The target is an HMA domain-containing protein from Pseudomonadota.

Target sequence: MITFHVNDMTCGHCAGLINKALKAIDDESKVTVDLERRLVSVVSTQSTIEDIRDAIAEAGYTPTSVEL

Starting nanobody sequence: QVQLVESGGGLVQAGGSLRLSCAASGRTEGLATDGWFRQAPGKEREFVAVVAVKLGIIDYAHSVKGRFTISRDNAKNTVYLQMNSLKPEDTAVYYCAVKVRGEDGRQEEYWGQGTQVTVSS

Computed backbone of the complex, before any changes:
Amino acid sequence: MITFHVNDMTCGHCAGLINKALKAIDDESKVTVDLERRLVSVVSTQSTIEDIRDAIAEAGYTPTSVEL
Amino acid sequence: QVQLVESGGGLVQAGGSLRLSCAASGRTEGLATDGWFRQAPGKEREFVAVVAVKLGIIDYAHSVKGRFTISRDNAKNTVYLQMNSLKPEDTAVYYCAVKVRGEDGRQEEYWGQGTQVTVSS
Repeated sequence: MITFHVNDMTCGHCAGLINKALKAIDDESKVTVDLERRLVSVVSTQSTIEDIRDAIAEAGYTPTSVEL
Repeated sequence: QVQLVESGGGLVQAGGSLRLSCAASGRTEGLATDGWFRQAPGKEREFVAVVAVKLGIIDYAHSVKGRFTISRDNAKNTVYLQMNSLKPEDTAVYYCAVKVRGEDGRQEEYWGQGTQVTVSS
């Protein structure tokens, strides 16, 4: 499981767009968006950390690496 | 550094259609998203539609799904909002907004001046 802080994820519609972006690069991934803590967690089958980071950025958000 | 020019607003009867345009110019390398927002008098600004440009991903507010269509002409850096089956509740100032990824990886947000859409009953 890969987790990013996305501090600019402040709107109610952010979760939907990020989820769609991550599903577009790997439709078998499991995506959790926590708007309260501003975290995006991904259980990936095929995507690298870089692929996931780039998808969040192309959705218009600023991911920073957190952990693990 | 990014200039946005909105057009296409106006007065229309309920059930009618309008097409909004937003042309982006300037430093548009790293353009991540194009979006539309709206604000009715006395209300908070609300999300309408967005496209993630490189991924080709589109999302809509629930209130406009099936009636509004966002599209983009990449050659012209222009985003459109086709608004069909308009209702008086759609009356608002519509804003174009873009996010551009800067060289440091941060998102820079730019807004247009807005265009008025008025839907009469």

Every structure and binding outcome here is a computed prediction, and none has been measured.

Q: What does A52→R/L55→N/D59→Y/K99→Y do to the starting binder? A52 grazes target E58 and A59, L55 rests on target A21 and E58, D59 forms a salt bridge with target K20, and K99 hydrogen-bonds to the backbone of target G60.

A: It is predicted to weaken binding greatly, so the starting sequence remains the working design. No reliable bound structure emerges, and the blame cannot be divided among the substitutions.

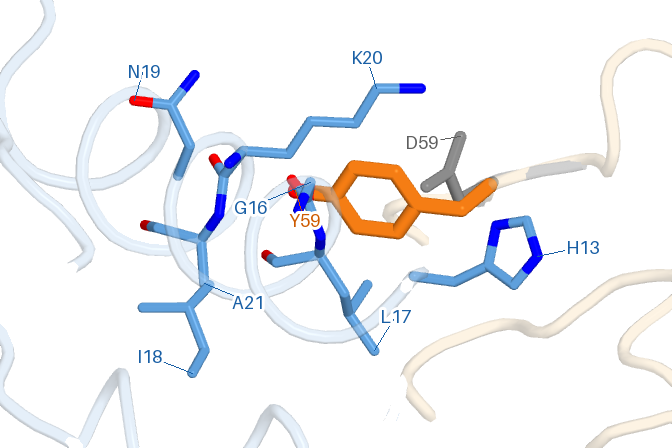
D59→Y is overlaid on the earlier pose, with the old side chain gray, the new one orange, and target residues including H13, L17 and K20 blue. Only one of the repeated predictions is pictured each time, with dashes for its possible hydrogen bonds; the text goes by what most predictions agree on, which may be fewer bonds.

Q: How does A32→V/L55→I fare, given that both original residues touch target E58 and L55 also reaches target A21?

A: It underperforms badly in silico. Binder V32 shifts to target G60, and I55 loses target A21. Both side chains branch near the backbone, which may fit poorly here.

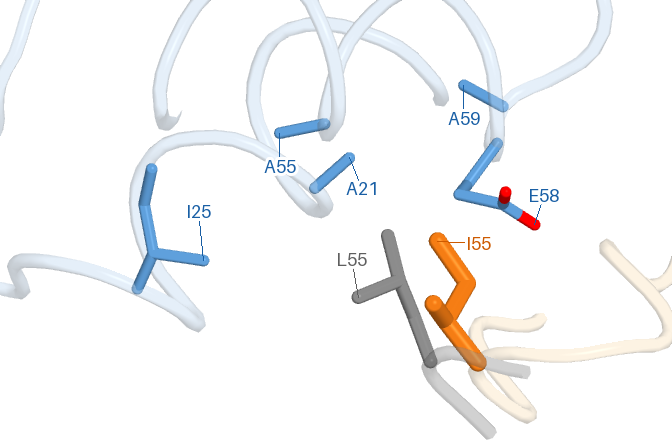
L55→I is shown with target A21, I25 and E58.

Q: What about L55→N/I58→S? Binder L55 lies against target A21 and E58, while I58 bonds through its backbone to target K20.

A: The pair is expected to hurt. S58 keeps the backbone bond, and N55 hydrogen-bonds to the backbone of target E58 but leaves A21. A polar amide probably replaces leucine's hydrophobic contact poorly.

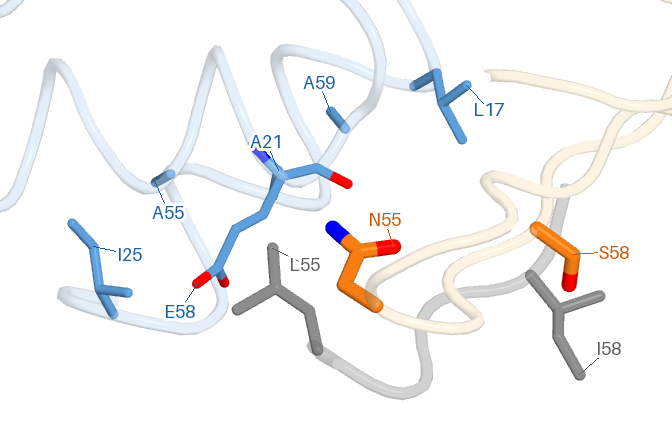
L55→N/I58→S appears with target A21, E58 and A59.

Q: What follows from A52→I/Q107→H? Binder A52 scarcely reaches target E58 and A59, and Q107 lies along target G60 and Y61, hydrogen-bonding to A57, Y61 and T62.

A: This design outperforms the start in silico and becomes the working design. I52 meets target L17, E58 and A59, apparently filling space that alanine leaves empty. H107 lies against target A57, G60 and Y61, hydrogen-bonding to T62 and the A57 backbone. Either substitution could supply the gain.

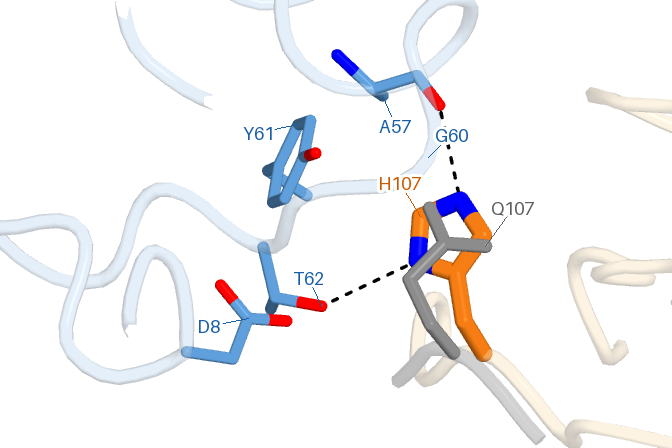
Q107→H is shown with target A57, G60, Y61 and T62.

Q: What does D59→N/R101→Y do, where binder D59 pairs with target K20 and R101 brushes target A57 and E58?

A: It is predicted to be deleterious. N59 trades the salt bridge for a hydrogen bond, Y101 settles on target A57, and binder L55 loses target E58. The cost could come from the lost charges or from tyrosine's bulk.

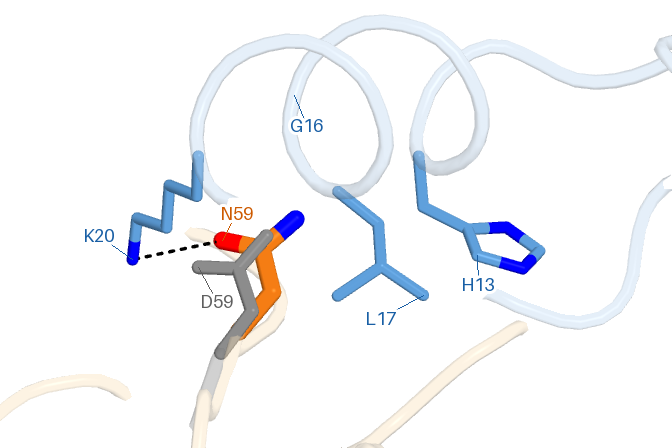
D59→N appears near target H13, L17 and K20.

Q: And R101→D/H107→L? In the binder's CDR3, R101 skims target A57 and E58, while H107 contacts target A57, G60, Y61 and T62.

A: Predicted binding weakens sharply. D101 has no lasting contact, and L107 keeps only target G60 and Y61, without hydrogen bonds. Losing the ring may matter, as may placing an acid near target D54 and E58.

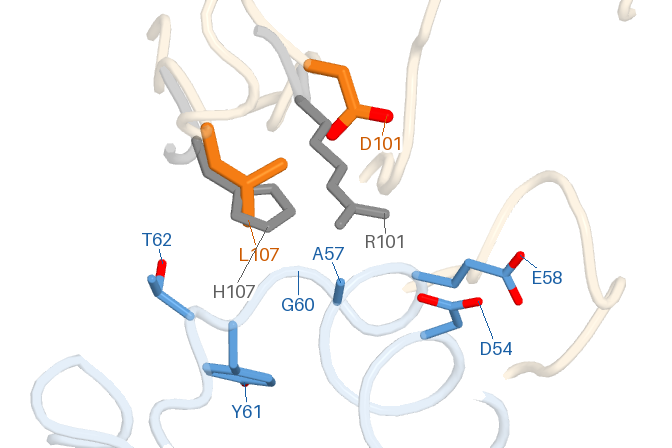
R101→D/H107→L is shown with target D54, A57, E58 and Y61.

Q: How does K54→H/R101→L compare, with binder K54 resting on target E58 and R101 only grazing the target?

A: It is predicted to be neutral and is not kept. H54 still touches target E58 and L101 brushes target A57, suggesting that neither positive charge is essential in this design.

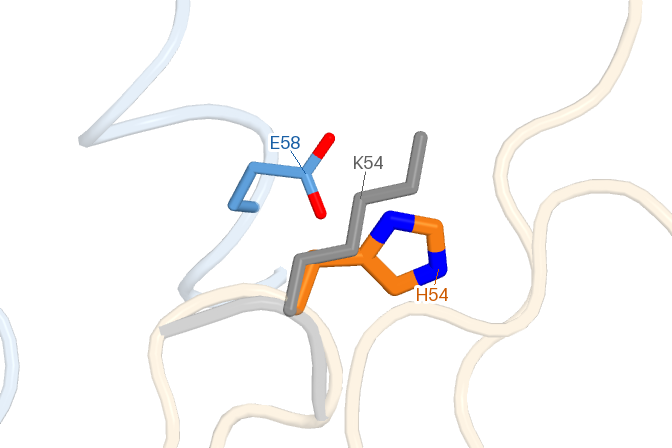
K54→H appears beside target E58.

Q: What happens with I58→S/D59→S/R101→S/H107→F? Binder I58 and D59 engage target K20, R101 is peripheral, and H107 spans target A57 to T62.

A: Little changes in silico, and the working design stays. S58 retains the backbone bond, S59 loses the salt bridge, and S101 makes no stable contact. F107 covers target A57, G60 and Y61 without hydrogen bonds, so a flat ring may matter more there than polarity.

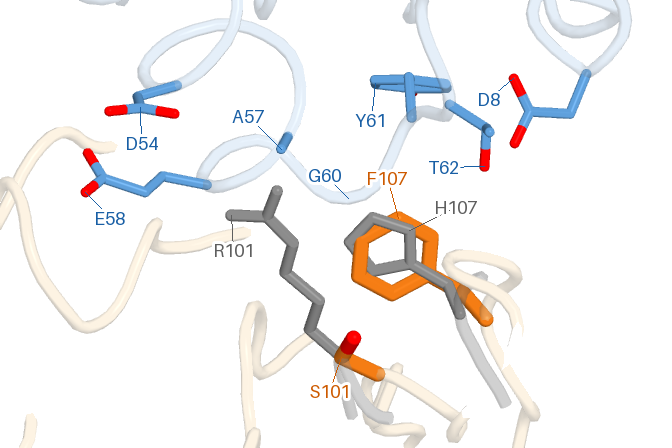
R101→S/H107→F is shown with target A57, G60 and Y61.

Q: What comes of T33→A/H107→M, where binder T33 touches target A59 and H107 covers target A57, G60 and Y61?

A: It is expected to hurt considerably. A33 hardly reaches target A59, M107 retains only target G60, and binder K99 loses its hold on that glycine. A flexible chain seems a poor substitute for the ring, though the smaller A33 may contribute.

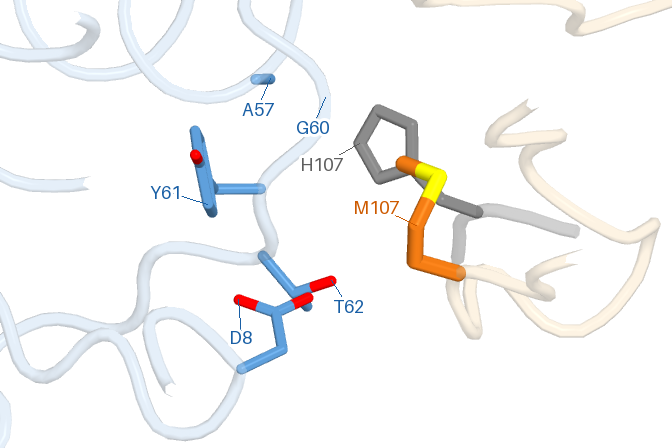
H107→M appears with target A57, G60 and Y61.

Q: How about K54→M/G105→K? Binder K54 lies on target E58, and G105 just reaches target T62.

A: The design underperforms in silico. M54 keeps the contact with target E58, and the K105 backbone bonds to target T62, so the contacts do not explain the decline.

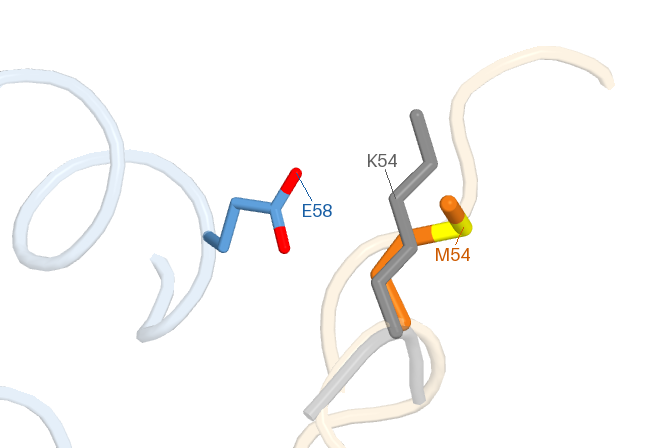
K54→M is shown beside target E58.

Q: What does I58→R/G105→S do, given the backbone bond from binder I58 to target K20 and the faint contact of G105 with target T62?

A: It is predicted to strengthen binding, and both substitutions join the working design. R58 keeps its backbone bond, the S105 backbone bonds to target T62, and binder R101 gains salt bridges with target D54 and E58. Those bridges may be the benefit, since K105 makes the same backbone bond in a design that loses ground.

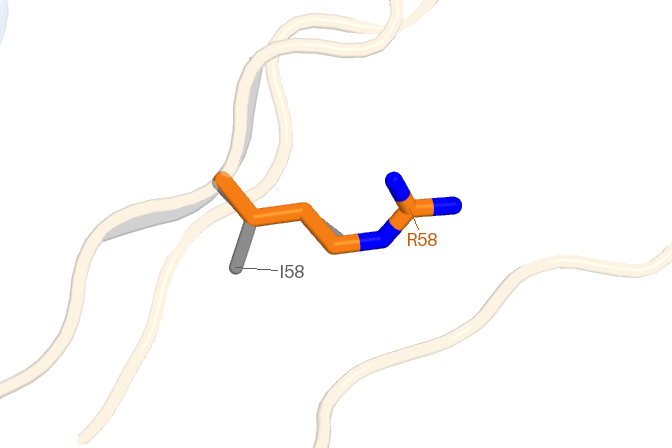
I58→R is shown with no target residue close enough to draw.

Q: And V53→I/R58→I? Binder V53 has no lasting target contact, and R58 bonds to target K20 through its backbone.

A: The pair is predicted to be neutral and is set aside. I53 stays clear of the target and I58 keeps the bond. This hints that the preceding gain owes more to binder S105 than to R58.

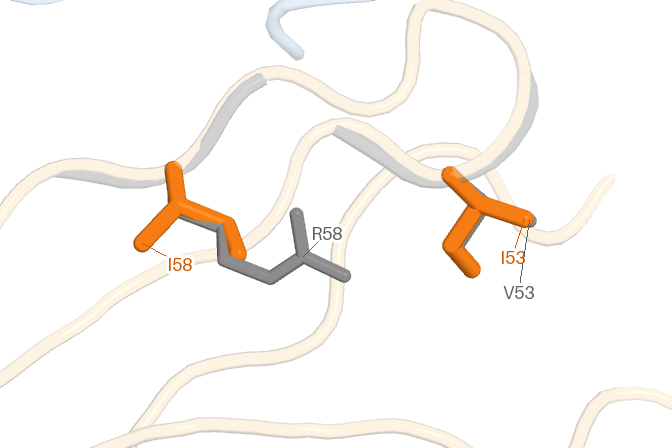
V53→I/R58→I appears with no target residue near enough to draw.

Q: How does I52→Y/I57→E/K99→R/D104→E fare? Binder I52 sits on target L17, E58 and A59, I57 on target K20 and A24, and K99 on target G60, while D104 grazes target T62.

A: It is predicted to be strongly deleterious, and no dependable complex is modelled. Tyrosine might overfill the space that suits binder I52, but the cause is not isolated.

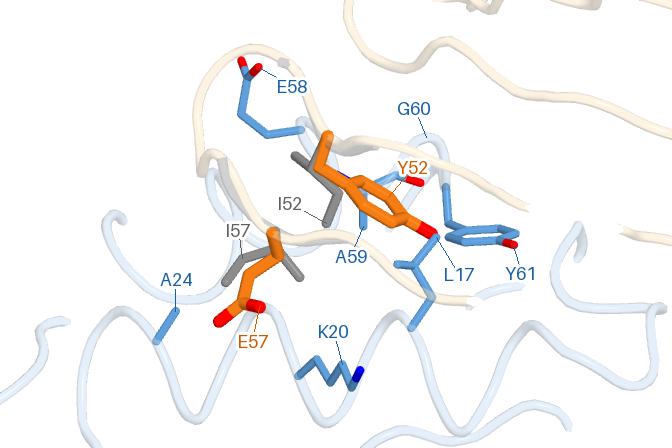
I52→Y/I57→E is overlaid on the earlier pose near target L17, K20, A24 and E58.

Q: What about A32→V/R58→I/D59→E/R101→K? Binder A32 touches target E58, R58 and D59 engage target K20, and R101 bridges target D54 and E58.

A: This design falls far behind in silico. V32, I58 and E59 keep their predecessors' partners, but K101 loses steady contact. The missing arginine bridges are a plausible cause, although V32 also appears in an earlier poor design.

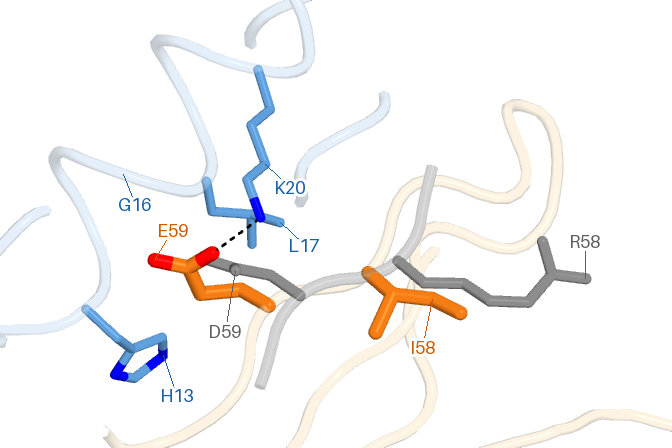
R58→I/D59→E is shown with target G16 and K20.

Q: What results from I57→W/H107→L, where binder I57 meets target K20 and A24, and H107 spans target A57 to T62?

A: Binding is expected to suffer greatly, and the binder cannot be placed reliably. Leucine again removes the ring at binder position 107, though the bulky tryptophan could also interfere.

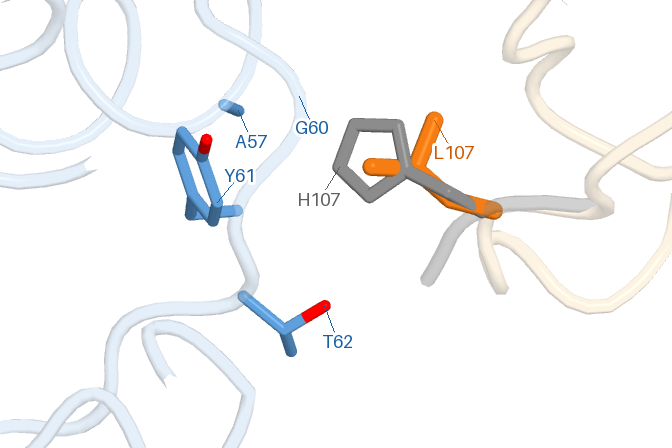
H107→L is overlaid on the earlier pose with target A57, G60, Y61 and T62.

Q: What does K54→R/R58→Y/D59→I/K99→N do? Binder K54 touches target E58, R58 and D59 hold target K20, and K99 bonds to the backbone of target G60.

A: It underperforms severely in silico, leaving no trustworthy structure. Removing the polar contacts of binder D59 and K99 together may be responsible.

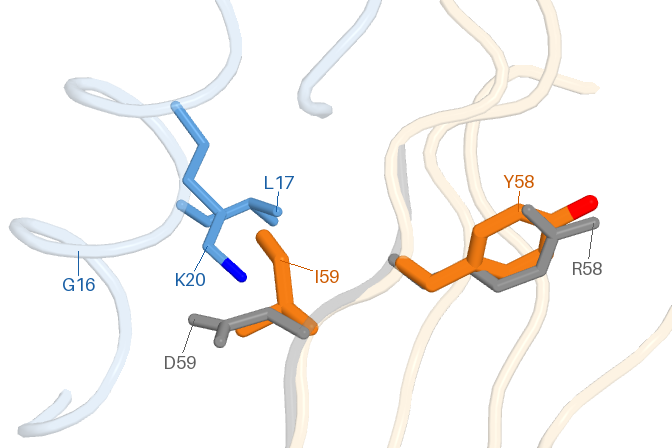
R58→Y/D59→I is overlaid on the earlier pose with target G16, L17 and K20.

Q: How does I57→T/S105→M compare, with binder I57 against target K20 and A24 and the S105 backbone bonded to target T62?

A: Predicted binding is about the same, so the working design stands. M105 keeps the bond and adds contacts with target R53, A57 and P63. However, T57 loses target A24 and binder H107 loses its bond to target T62, so gains and losses may cancel.

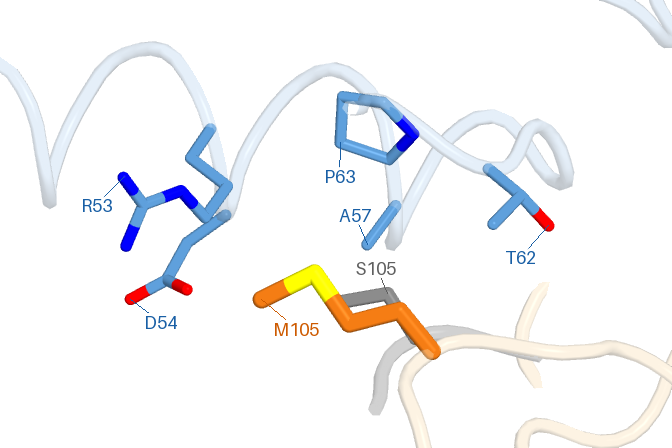
S105→M appears with target R53, A57, T62 and P63.

Q: And T33→R/L55→F, where binder T33 rests on target A59 and L55 on target A21?

A: The pair is predicted to weaken binding markedly. Yet R33 bonds to the backbone of target A59 and G60, and F55 spreads over target A21, A24, I25, A55 and E58. Binder F37, I52 and I57 lose target H13, E58 and A24 respectively, suggesting that the added bulk disturbs the fit elsewhere.

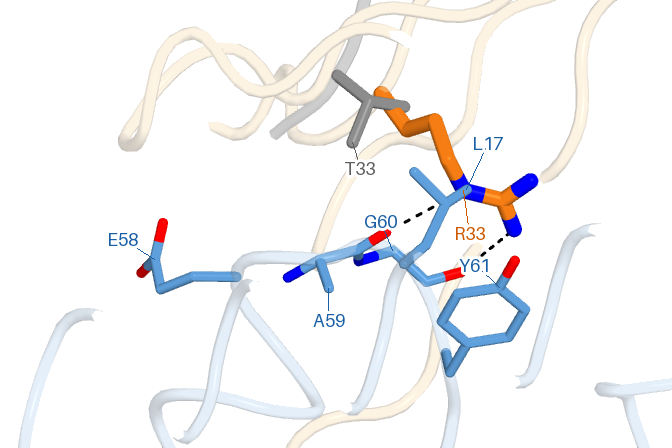
T33→R is shown with target A59, G60 and Y61.

Q: What happens with K54→R/G56→R/I57→V/G102→L? Binder K54 touches target E58, I57 touches target K20 and A24, and neither glycine has a stable contact.

A: The set is predicted to be beneficial and enters the working design. R54 adds a salt bridge to target D54, V57 keeps target K20, and binder L55 gains target A55 and E58. R56 and L102 make no lasting contact. The new bridge is a likely contributor, though no substitution is tested alone.

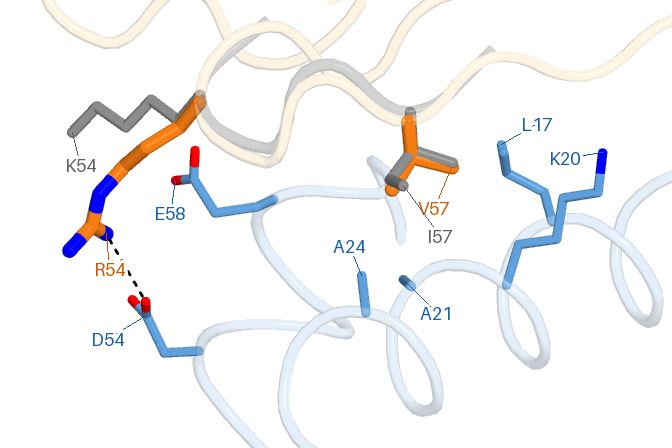
K54→R/I57→V appears with target K20, A24, D54 and E58.

Q: Which design is best overall?

A: It carries A52→I/K54→R/G56→R/I57→V/I58→R/G102→L/G105→S/Q107→H and far outperforms the start in silico, with a confidently modelled interface.

Its sequence is: QVQLVESGGGLVQAGGSLRLSCAASGRTEGLATDGWFRQAPGKEREFVAVVIVRLRVRDYAHSVKGRFTISRDNAKNTVYLQMNSLKPEDTAVYYCAVKVRLEDSRHEEYWGQGTQVTVSS

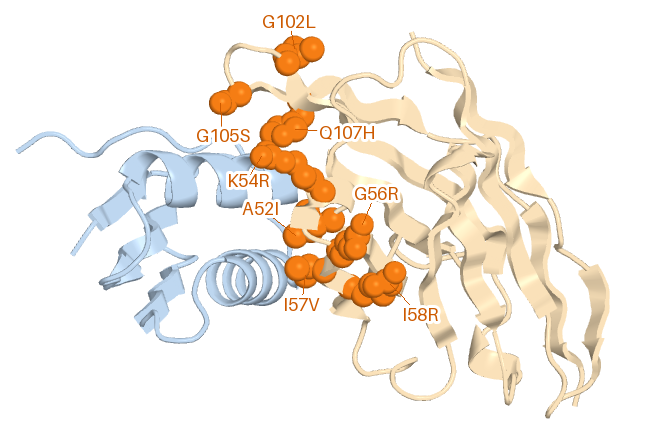
The whole final complex shows the target in pale blue and the binder in pale orange, with side chains that differ from the start as orange spheres.

Q: What does this target want from a binder?

A: The predictions favor moderately sized hydrophobic side chains against the target's helices: binder V50, I52 and L55 around target L17, A21 and E58, with framework F37 and F47 on target H13. Around this patch they favor complementary charges, with binder R54 and R101 facing the acidic target D54 and E58. Binder D59 pairs with target K20, although serine is tolerated there in one combination.

Along the target loop from G60 to T62, they favor binder K99, a backbone hydrogen bond from S105, and a flat ring such as histidine at 107. Binder position 58 acts through its backbone and accepts varied side chains.

The predictions disfavor designs that replace binder L55 or K99, or that put leucine or methionine at 107, valine at 32, or very large residues at 33 or 52. These warnings come from combined substitutions, so individual blame is uncertain. Extra contacts alone do not ensure stronger predicted binding, particularly when they displace existing ones.